Engineer: The target is a cyclophilin-like domain-containing protein from Actinomycetes, possibly just one domain of it, and the binder is a nanobody.

Target: MAPTEHGRTTRIRVRAEGVVLLGRLDDNPAARALVEQLPVTLTFRHFNAAELISPLHRPLPMAGMPAGADPSPQDIGYYAPSRDLVFYYGDVGFWNGIAILGSFESDLAALAHHDGDVTATVELMQ

Starting nanobody: DVQLQESGGGLVQAGGSLRLSCAASGSVSSFQAMGWWRQAPGKEREFVARIIKNGATDLADSVKGRFTISIDSAENTLALQMNRLKPEDTAVYYCFANGSGIYWGQGTQVTVSS

The two are predicted to dock like this:
Amino acid sequence: MAPTEHGRTTRIRVRAEGVVLLGRLDDNPAARALVEQLPVTLTFRHFNAAELISPLHRPLPMAGMPAGADPSPQDIGYYAPSRDLVFYYGDVGFWNGIAILGSFESDLAALAHHDGDVTATVELMQ
Amino acid sequence: DVQLQESGGGLVQAGGSLRLSCAASGSVSSFQAMGWWRQAPGKEREFVARIIKNGATDLADSVKGRFTISIDSAENTLALQMNRLKPEDTAVYYCFANGSGIYWGQGTQVTVSS
Repeated sequence: MAPTEHGRTTRIRVRAEGVVLLGRLDDNPAARALVEQLPVTLTFRHFNAAELISPLHRPLPMAGMPAGADPSPQDIGYYAPSRDLVFYYGDVGFWNGIAILGSFESDLAALAHHDGDVTATVELMQ
Repeated sequence: DVQLQESGGGLVQAGGSLRLSCAASGSVSSFQAMGWWRQAPGKEREFVARIIKNGATDLADSVKGRFTISIDSAENTLALQMNRLKPEDTAVYYCFANGSGIYWGQGTQVTVSS
């Protein structure tokens, strides 16, 4: 029986507003570049009742990534035109410029239901 | 292939106003998103404002309360109303559209003098 999917994943923790969420990053060029910036503390704003977004200090490379993606709720993404790290809690459809970096294992609703901006630290789990 | 053409840039005193427009070769209402980015000399391009097809808008913190983004359906243009301009707003402003692909305009210079 051959594996249908291979890849090394990186475990992360997001700490915000008294909440700790666990997630994982996929093994792709954009996600690996994000790891190089961690830990990072960012202030996320809500957008379109579906996204928590915050610009990264340094852009992620899109070489080796698809031109776009259709993210699912719980996905961790990157929107290259605005250089935003994105936590998706709603459906947004397909967009050119989205890279999927990974997903939350914890329910993102705990953070998504917070009113106003959210200051969060994203860090590796050892 | 989508063509975007900015207009309305220029020189203005601090505290003044400018209105930028962006004309598109297709209907502005057909894009998933349109917006404005800017680039100051020696700096990376930065997000200013965007509007998506359902009407939702987003503005960078540095311009909230001073800039307004809108679609003018009658003129088929994207607009950026810039009020209470500061020297820090000096940059080339680029129109952006996301639809069948990602498209950028050529840019229009905004210069805010003290």

Where is the site?

Analyst: It spans the target's strand residues Arg45, Phe47, Ile53, Tyr79, Arg83 and Asp84, helical Pro81 and Ser82, and loop residues Asn48 and Phe94 through Gly97. Numbering is sequential, without an antibody scheme. All structures and binding effects here come from assessing modelled interfaces, not from measurement. Each step is compared with the baseline, the best design so far.

Engineer: Start with p.Gly99Asp in CDR3, where glycine's backbone hydrogen-bonds to target Asn96. Which is predicted to bind more tightly, variant or baseline?

Analyst: The variant, which becomes the baseline. Aspartate keeps the backbone bond and adds no contact, so the contacts don't explain the gain. It may make the loop less flexible.

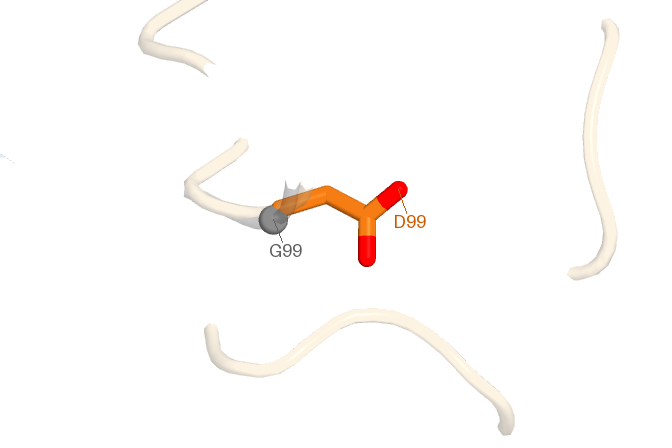
The p.Gly99Asp substitution, old residue gray and new orange, with no target residue (blue in other close-ups) near enough to draw. Only one of the repeated predictions is pictured each time, with dashes for its possible hydrogen bonds; a bond that most other predictions lack is treated as absent in the text.

Engineer: In CDR2, Asp58 forms a salt bridge with target Arg45 and rests against target Phe47. A colleague expects p.Asp58Gly to bind more poorly. Do the predictions agree?

Analyst: Yes, by a wide margin, so Asp58 stays. The variant has no reliable modelled pose. Glycine probably fails by offering neither charge nor packing surface.

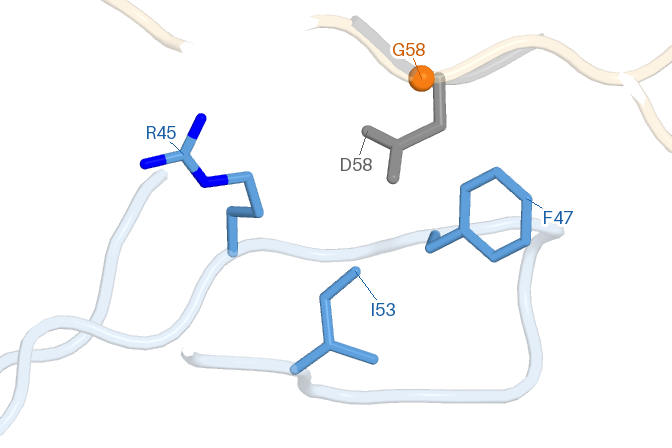
The p.Asp58Gly substitution with target Arg45, Phe47 and Ile53.

Engineer: Ile102 in CDR3 lies against target Asn96. Does p.Ile102Phe improve predicted binding?

Analyst: Yes, and it joins the baseline. Phenylalanine keeps Asn96 and also reaches target Pro81 and Gly97. Its broad ring likely bridges the helix and loop, and proline is a good partner for an aromatic face.

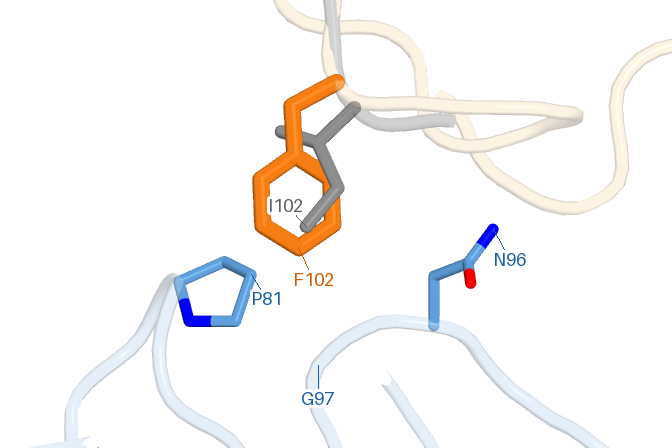
The p.Ile102Phe substitution with target Pro81, Asn96 and Gly97.

Engineer: Does p.Asp58Phe, replacing the acid that meets target Arg45 and Phe47, reduce predicted binding?

Analyst: Yes, sharply, and the baseline stands. Phenylalanine cannot form the salt bridge, but the modelled pose is too uncertain to show what the ring does instead.

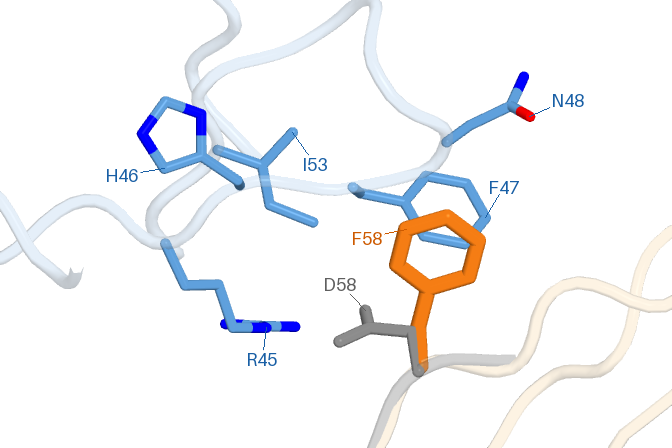
The p.Asp58Phe variant laid onto the earlier pose, with target Arg45, Phe47 and Ile53 among the residues drawn.

Engineer: Asn54 in CDR2 hydrogen-bonds to target Asn48. How is predicted binding affected by p.Asn54Arg?

Analyst: Hardly at all, so Asn54 stays. Arginine finds no lasting partner, while binder Ala56 gains contact with target Phe47 and binder Arg50 no longer sits near the like charge of target Arg45. The hydrogen bond appears dispensable here.

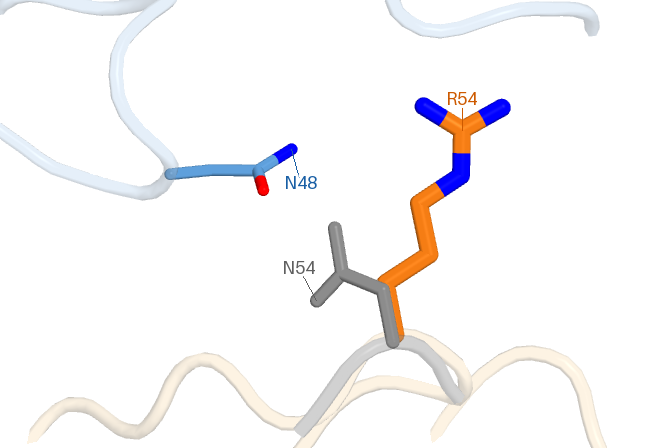
The p.Asn54Arg substitution with target Asn48.

Engineer: With p.Asp58Glu, the acid facing target Arg45 and Phe47 grows by a carbon. Going by the predictions, would I regret ordering it?

Analyst: Probably; predicted binding is worse, and it is dropped. Glutamate loses the salt bridge, lying against target Ile53 and near the negative Asp84. Binder Trp37 also loses its hydrogen bond to target Pro81 and its packing with Ser82. The extra length seems to misplace the charge.

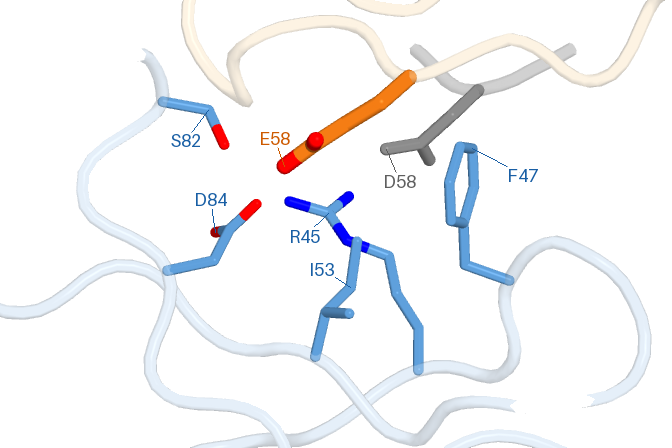
The p.Asp58Glu substitution with target Arg45, Phe47, Ile53, Ser82 and Asp84.

Engineer: Arg50 in CDR2 forms a salt bridge with target Asp84, hydrogen-bonds to Ser82 and packs against Phe47, though it sits near the target's positive Arg45. Which has tighter predicted binding, p.Arg50Ile or the baseline?

Analyst: The baseline, by far, so it stays. Isoleucine only grazes target Phe47 and Tyr79. A short hydrocarbon cannot replace arginine's polar bonds, which evidently outweigh any repulsion from Arg45.

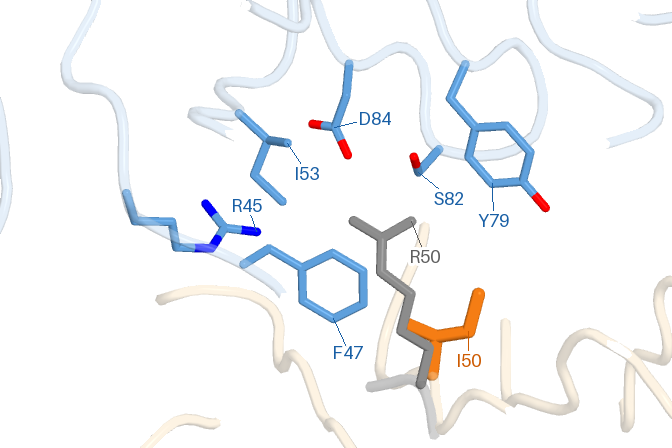
The p.Arg50Ile substitution with target residues including Arg45, Phe47, Tyr79, Ser82 and Asp84.

Engineer: My colleague thinks p.Asn54Gly, removing the amide that bonds to target Asn48, weakens binding. Is that the prediction?

Analyst: Yes, and Asn54 remains. Glycine makes no steady contact, although binder Ala56 gains target Phe47. Arginine loses the same bond without penalty, so added loop flexibility may be the real cost.

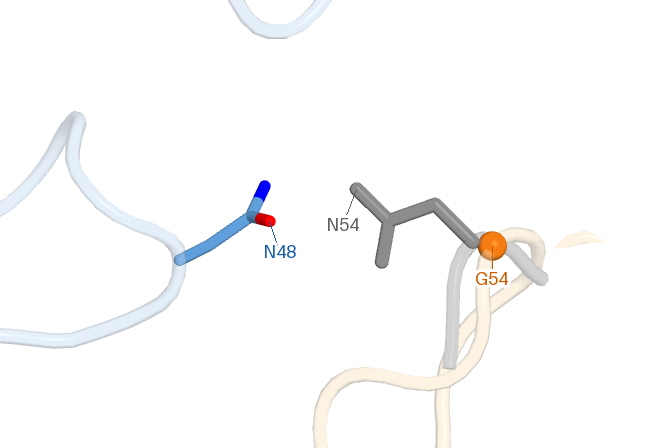
The p.Asn54Gly substitution with target Asn48.

Engineer: Take p.Asp58Gly again, now with Phe102 in the baseline and aspartate still meeting target Arg45 and Phe47. Does predicted binding go up?

Analyst: No, it falls steeply again, and Asp58 stays. Glycine merely brushes target Phe47 and the salt bridge is gone. The improved CDR3 apparently cannot cover that loss.

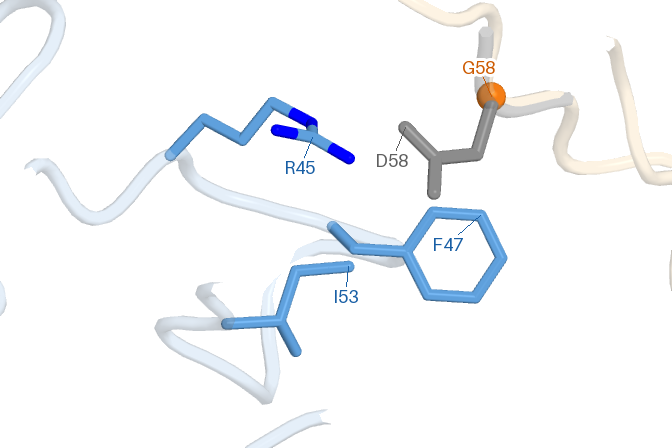
The p.Asp58Gly substitution with target Arg45, Phe47 and Ile53.

Engineer: Phe102 covers target Pro81, Asn96 and Gly97. Does p.Phe102Val lower predicted binding?

Analyst: Yes, greatly, so Phe102 is kept. Valine retains only Pro81. Elsewhere, binder Gln32 gains a bond to the target's Asn96 backbone and binder Ala56 trades target Asn48 for Phe47. Together with isoleucine, this suggests that smaller branched side chains cannot span the patch.

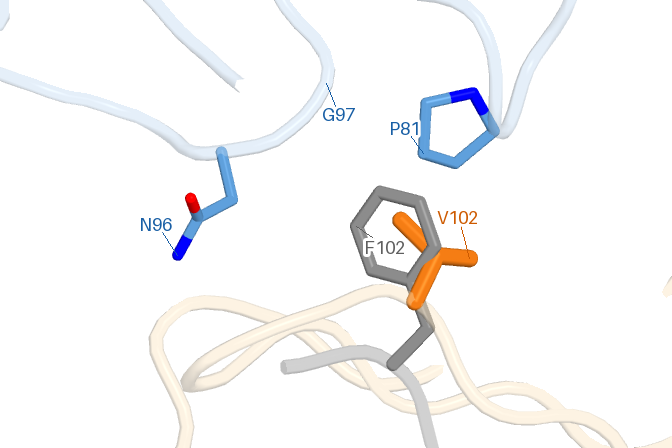
The p.Phe102Val substitution with target Pro81, Asn96 and Gly97.

Engineer: Ala33 in CDR1 touches target Trp95. What is the predicted effect of p.Ala33Met?

Analyst: Positive, and it enters the baseline. Methionine keeps Trp95 and extends to target Tyr79, while binder Glu44 regains packing against target Arg83. The flexible, sulfur-containing chain suits aromatic rings and probably fills space that alanine leaves empty.

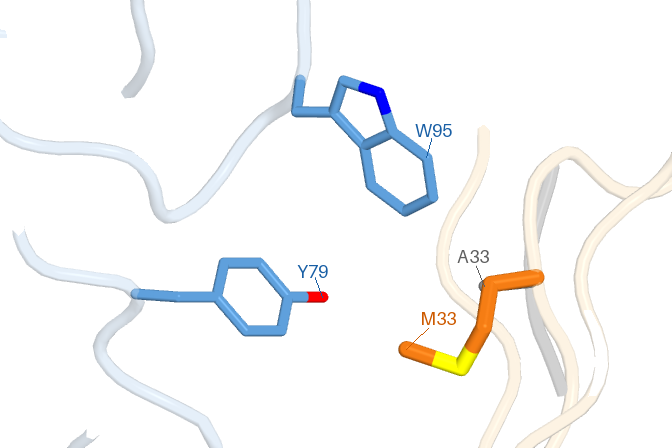
The p.Ala33Met substitution with target Tyr79 and Trp95.

Engineer: With p.Asp58Arg, the charge beside target Arg45 and Phe47 is reversed. Is that an order I'd regret?

Analyst: Probably; predicted binding is far worse, and the baseline holds. No dependable pose emerges. Swapping attraction to Arg45 for repulsion is a plausible cause, especially with binder Arg50 already nearby.

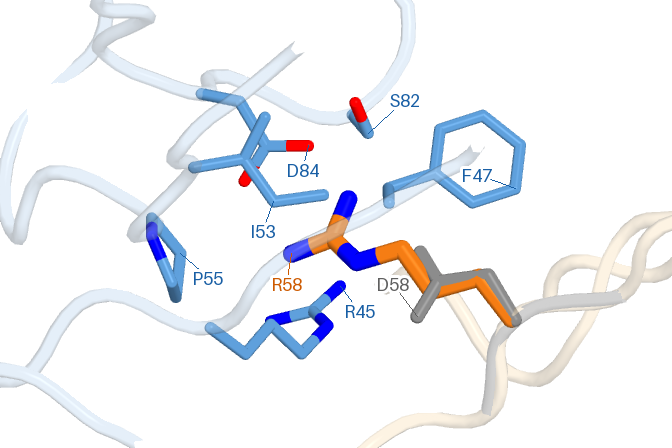
The p.Asp58Arg variant laid onto the earlier pose, with target Arg45, Phe47 and Asp84 among the residues drawn.

Engineer: Compare p.Asn54Pro, which replaces the hydrogen-bond partner of target Asn48, with the baseline. Which is expected to bind more tightly?

Analyst: The baseline, which is retained. Proline has no persistent target contact. Since glycine and proline both do worse while arginine holds level, this position may depend on ordinary backbone geometry more than on the bond.

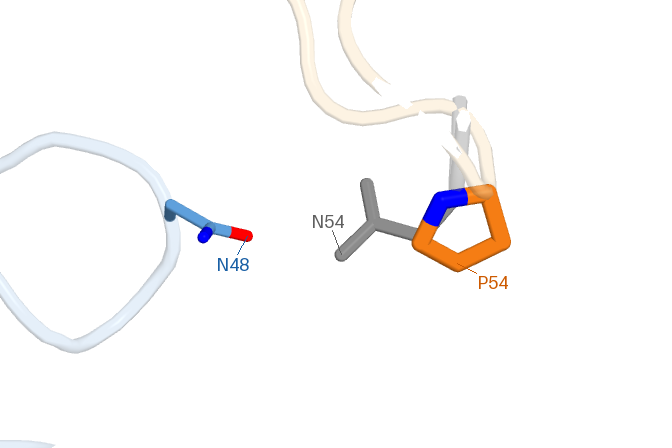
The p.Asn54Pro substitution with target Asn48.

Engineer: My colleague expects poorer binding from p.Asp58Leu, which puts a hydrocarbon where aspartate meets target Arg45 and Phe47. What do the predictions say?

Analyst: Binding is predicted to be comparable, so Asp58 stays. Leucine packs against both residues. Target Arg45 gains a salt bridge with binder Asp61 and a hydrogen bond with the backbone of binder Leu59, and is no longer close to binder Arg50. These shifts may compensate, so Arg45 seems able to accept a different partner.

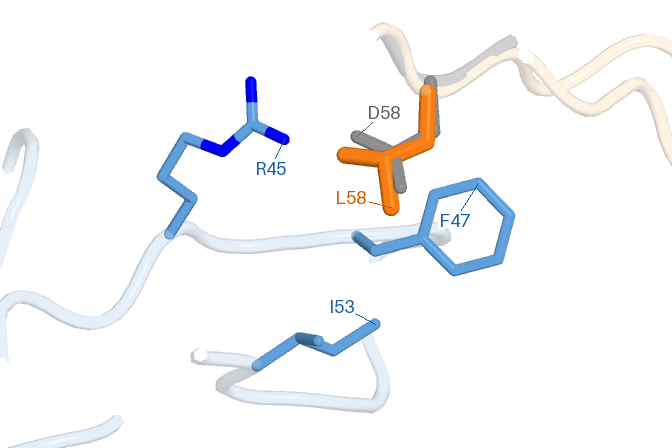
The p.Asp58Leu substitution with target Arg45, Phe47 and Ile53.

Engineer: And does p.Asp58Tyr, at that same contact with target Arg45 and Phe47, raise predicted binding?

Analyst: No, it stays about level, and the baseline is unchanged. Tyrosine hydrogen-bonds to Arg45 and packs against it, Phe47 and Ile53. Binder Leu59 and Asp61 again engage Arg45. The hydroxyl may help tyrosine where phenylalanine fares badly, but leucine manages without one, and phenylalanine belongs to an earlier baseline, so the difference is unresolved.

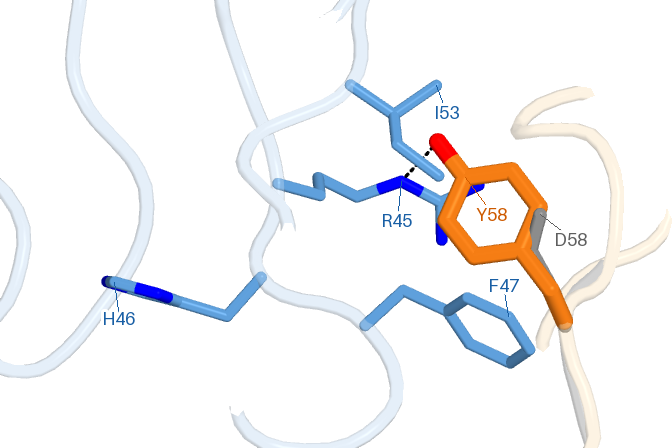
The p.Asp58Tyr substitution with target Arg45, His46, Phe47 and Ile53.

Engineer: Gln32 in CDR1 hydrogen-bonds to the backbone of target Phe94 and lies against Trp95. Does p.Gln32Phe reduce predicted binding?

Analyst: Yes, severely, so Gln32 stays. The ring only skims those residues, and binder Glu44 loses its packing with target Arg83. Despite the aromatic neighbours, this spot seems to need a side chain that can bond to the target's backbone.

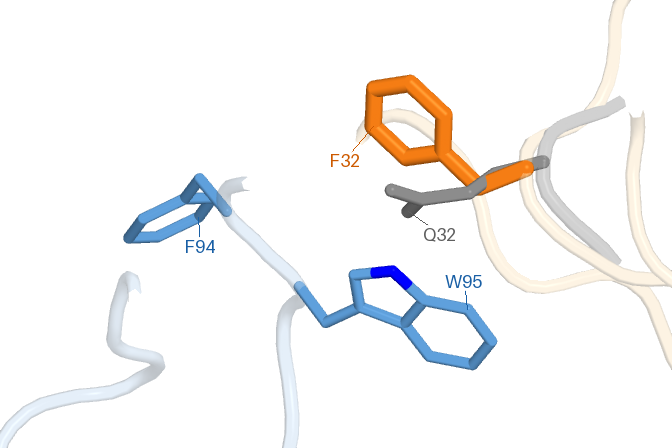
The p.Gln32Phe substitution with target Phe94 and Trp95.

Engineer: Ala56 in CDR2 rests against target Asn48. How does predicted binding respond to p.Ala56Gln?

Analyst: It hardly moves, and Ala56 remains. Glutamine hydrogen-bonds to the Asn48 backbone, and both it and binder Arg50 gain packing with target Phe47. However, binder Asn54 loses its bond to Asn48, so this looks like an even trade.

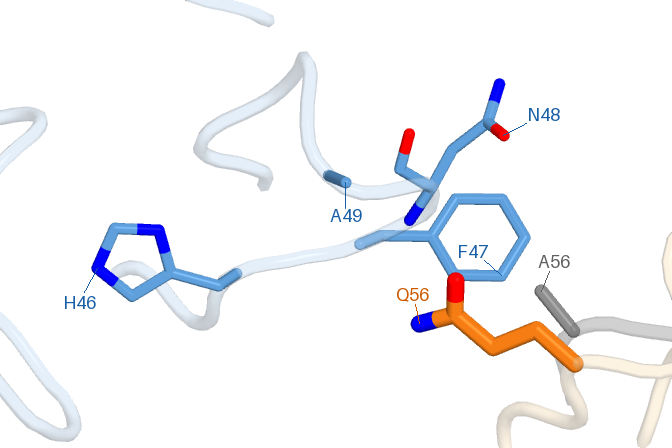
The p.Ala56Gln substitution with target His46, Phe47, Asn48 and Ala49.

Engineer: Gly101 in CDR3 just grazes target Asn96. Would I regret ordering p.Gly101Asp?

Analyst: Not really; predicted binding is about the same, though it isn't carried forward. Aspartate's contact with Asn96 is equally faint, suggesting that this position lies at the edge of the interface.

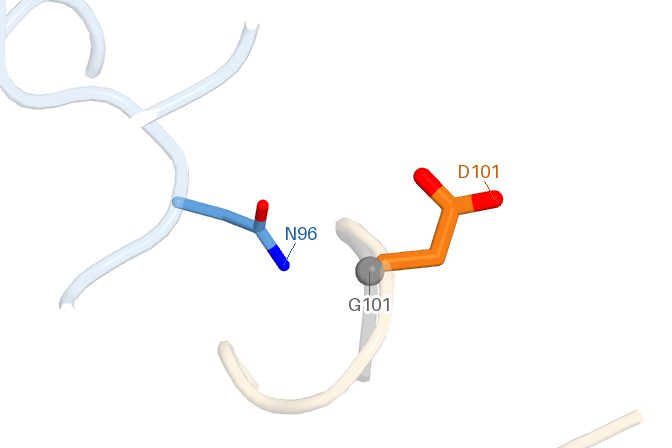
The p.Gly101Asp substitution with target Asn96.

Engineer: Which design comes out best overall?

Analyst: The one combining p.Ala33Met, p.Gly99Asp and p.Ile102Phe. It is predicted to bind far better than the starting nanobody, with a confidently modelled interface.

Final nanobody: DVQLQESGGGLVQAGGSLRLSCAASGSVSSFQMMGWWRQAPGKEREFVARIIKNGATDLADSVKGRFTISIDSAENTLALQMNRLKPEDTAVYYCFANDSGFYWGQGTQVTVSS

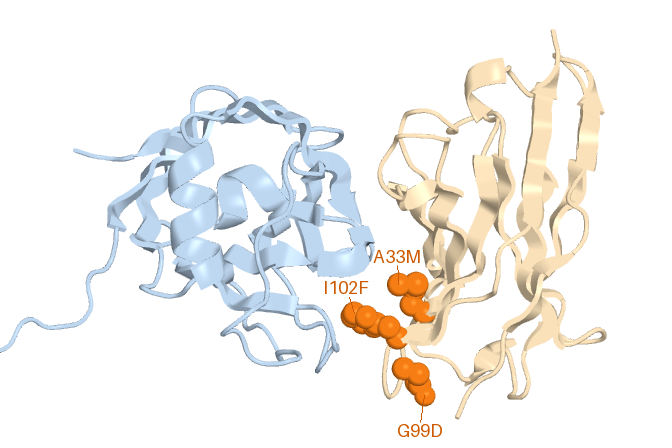
The final complex, target pale blue and binder pale orange, with side chains that differ from the start as orange spheres.

Engineer: So what does this target want from a binder?

Analyst: The predictions favor fuller packing around well-placed polar bonds. Methionine at binder position 33 meets target Tyr79 and Trp95, and an aromatic ring at 102 spans target Pro81, Asn96 and Gly97. Aspartate beats glycine at 99, for unclear reasons.

They also favor keeping binder Gln32 for the target's Phe94 backbone and binder Arg50 for target Asp84 and Ser82. Target Arg45 appears to need a partner, either binder Asp58 or binder Asp61 when leucine or tyrosine occupies 58. Binder Trp37, Glu44, Phe47, Ile52, Phe96 and Asn98 also form part of the modelled interface, but no step tests them.

On the binder, the predictions argue against phenylalanine at 32, isoleucine at 50, glycine or proline at 54, valine at 102, and glycine, phenylalanine, arginine or glutamate at 58.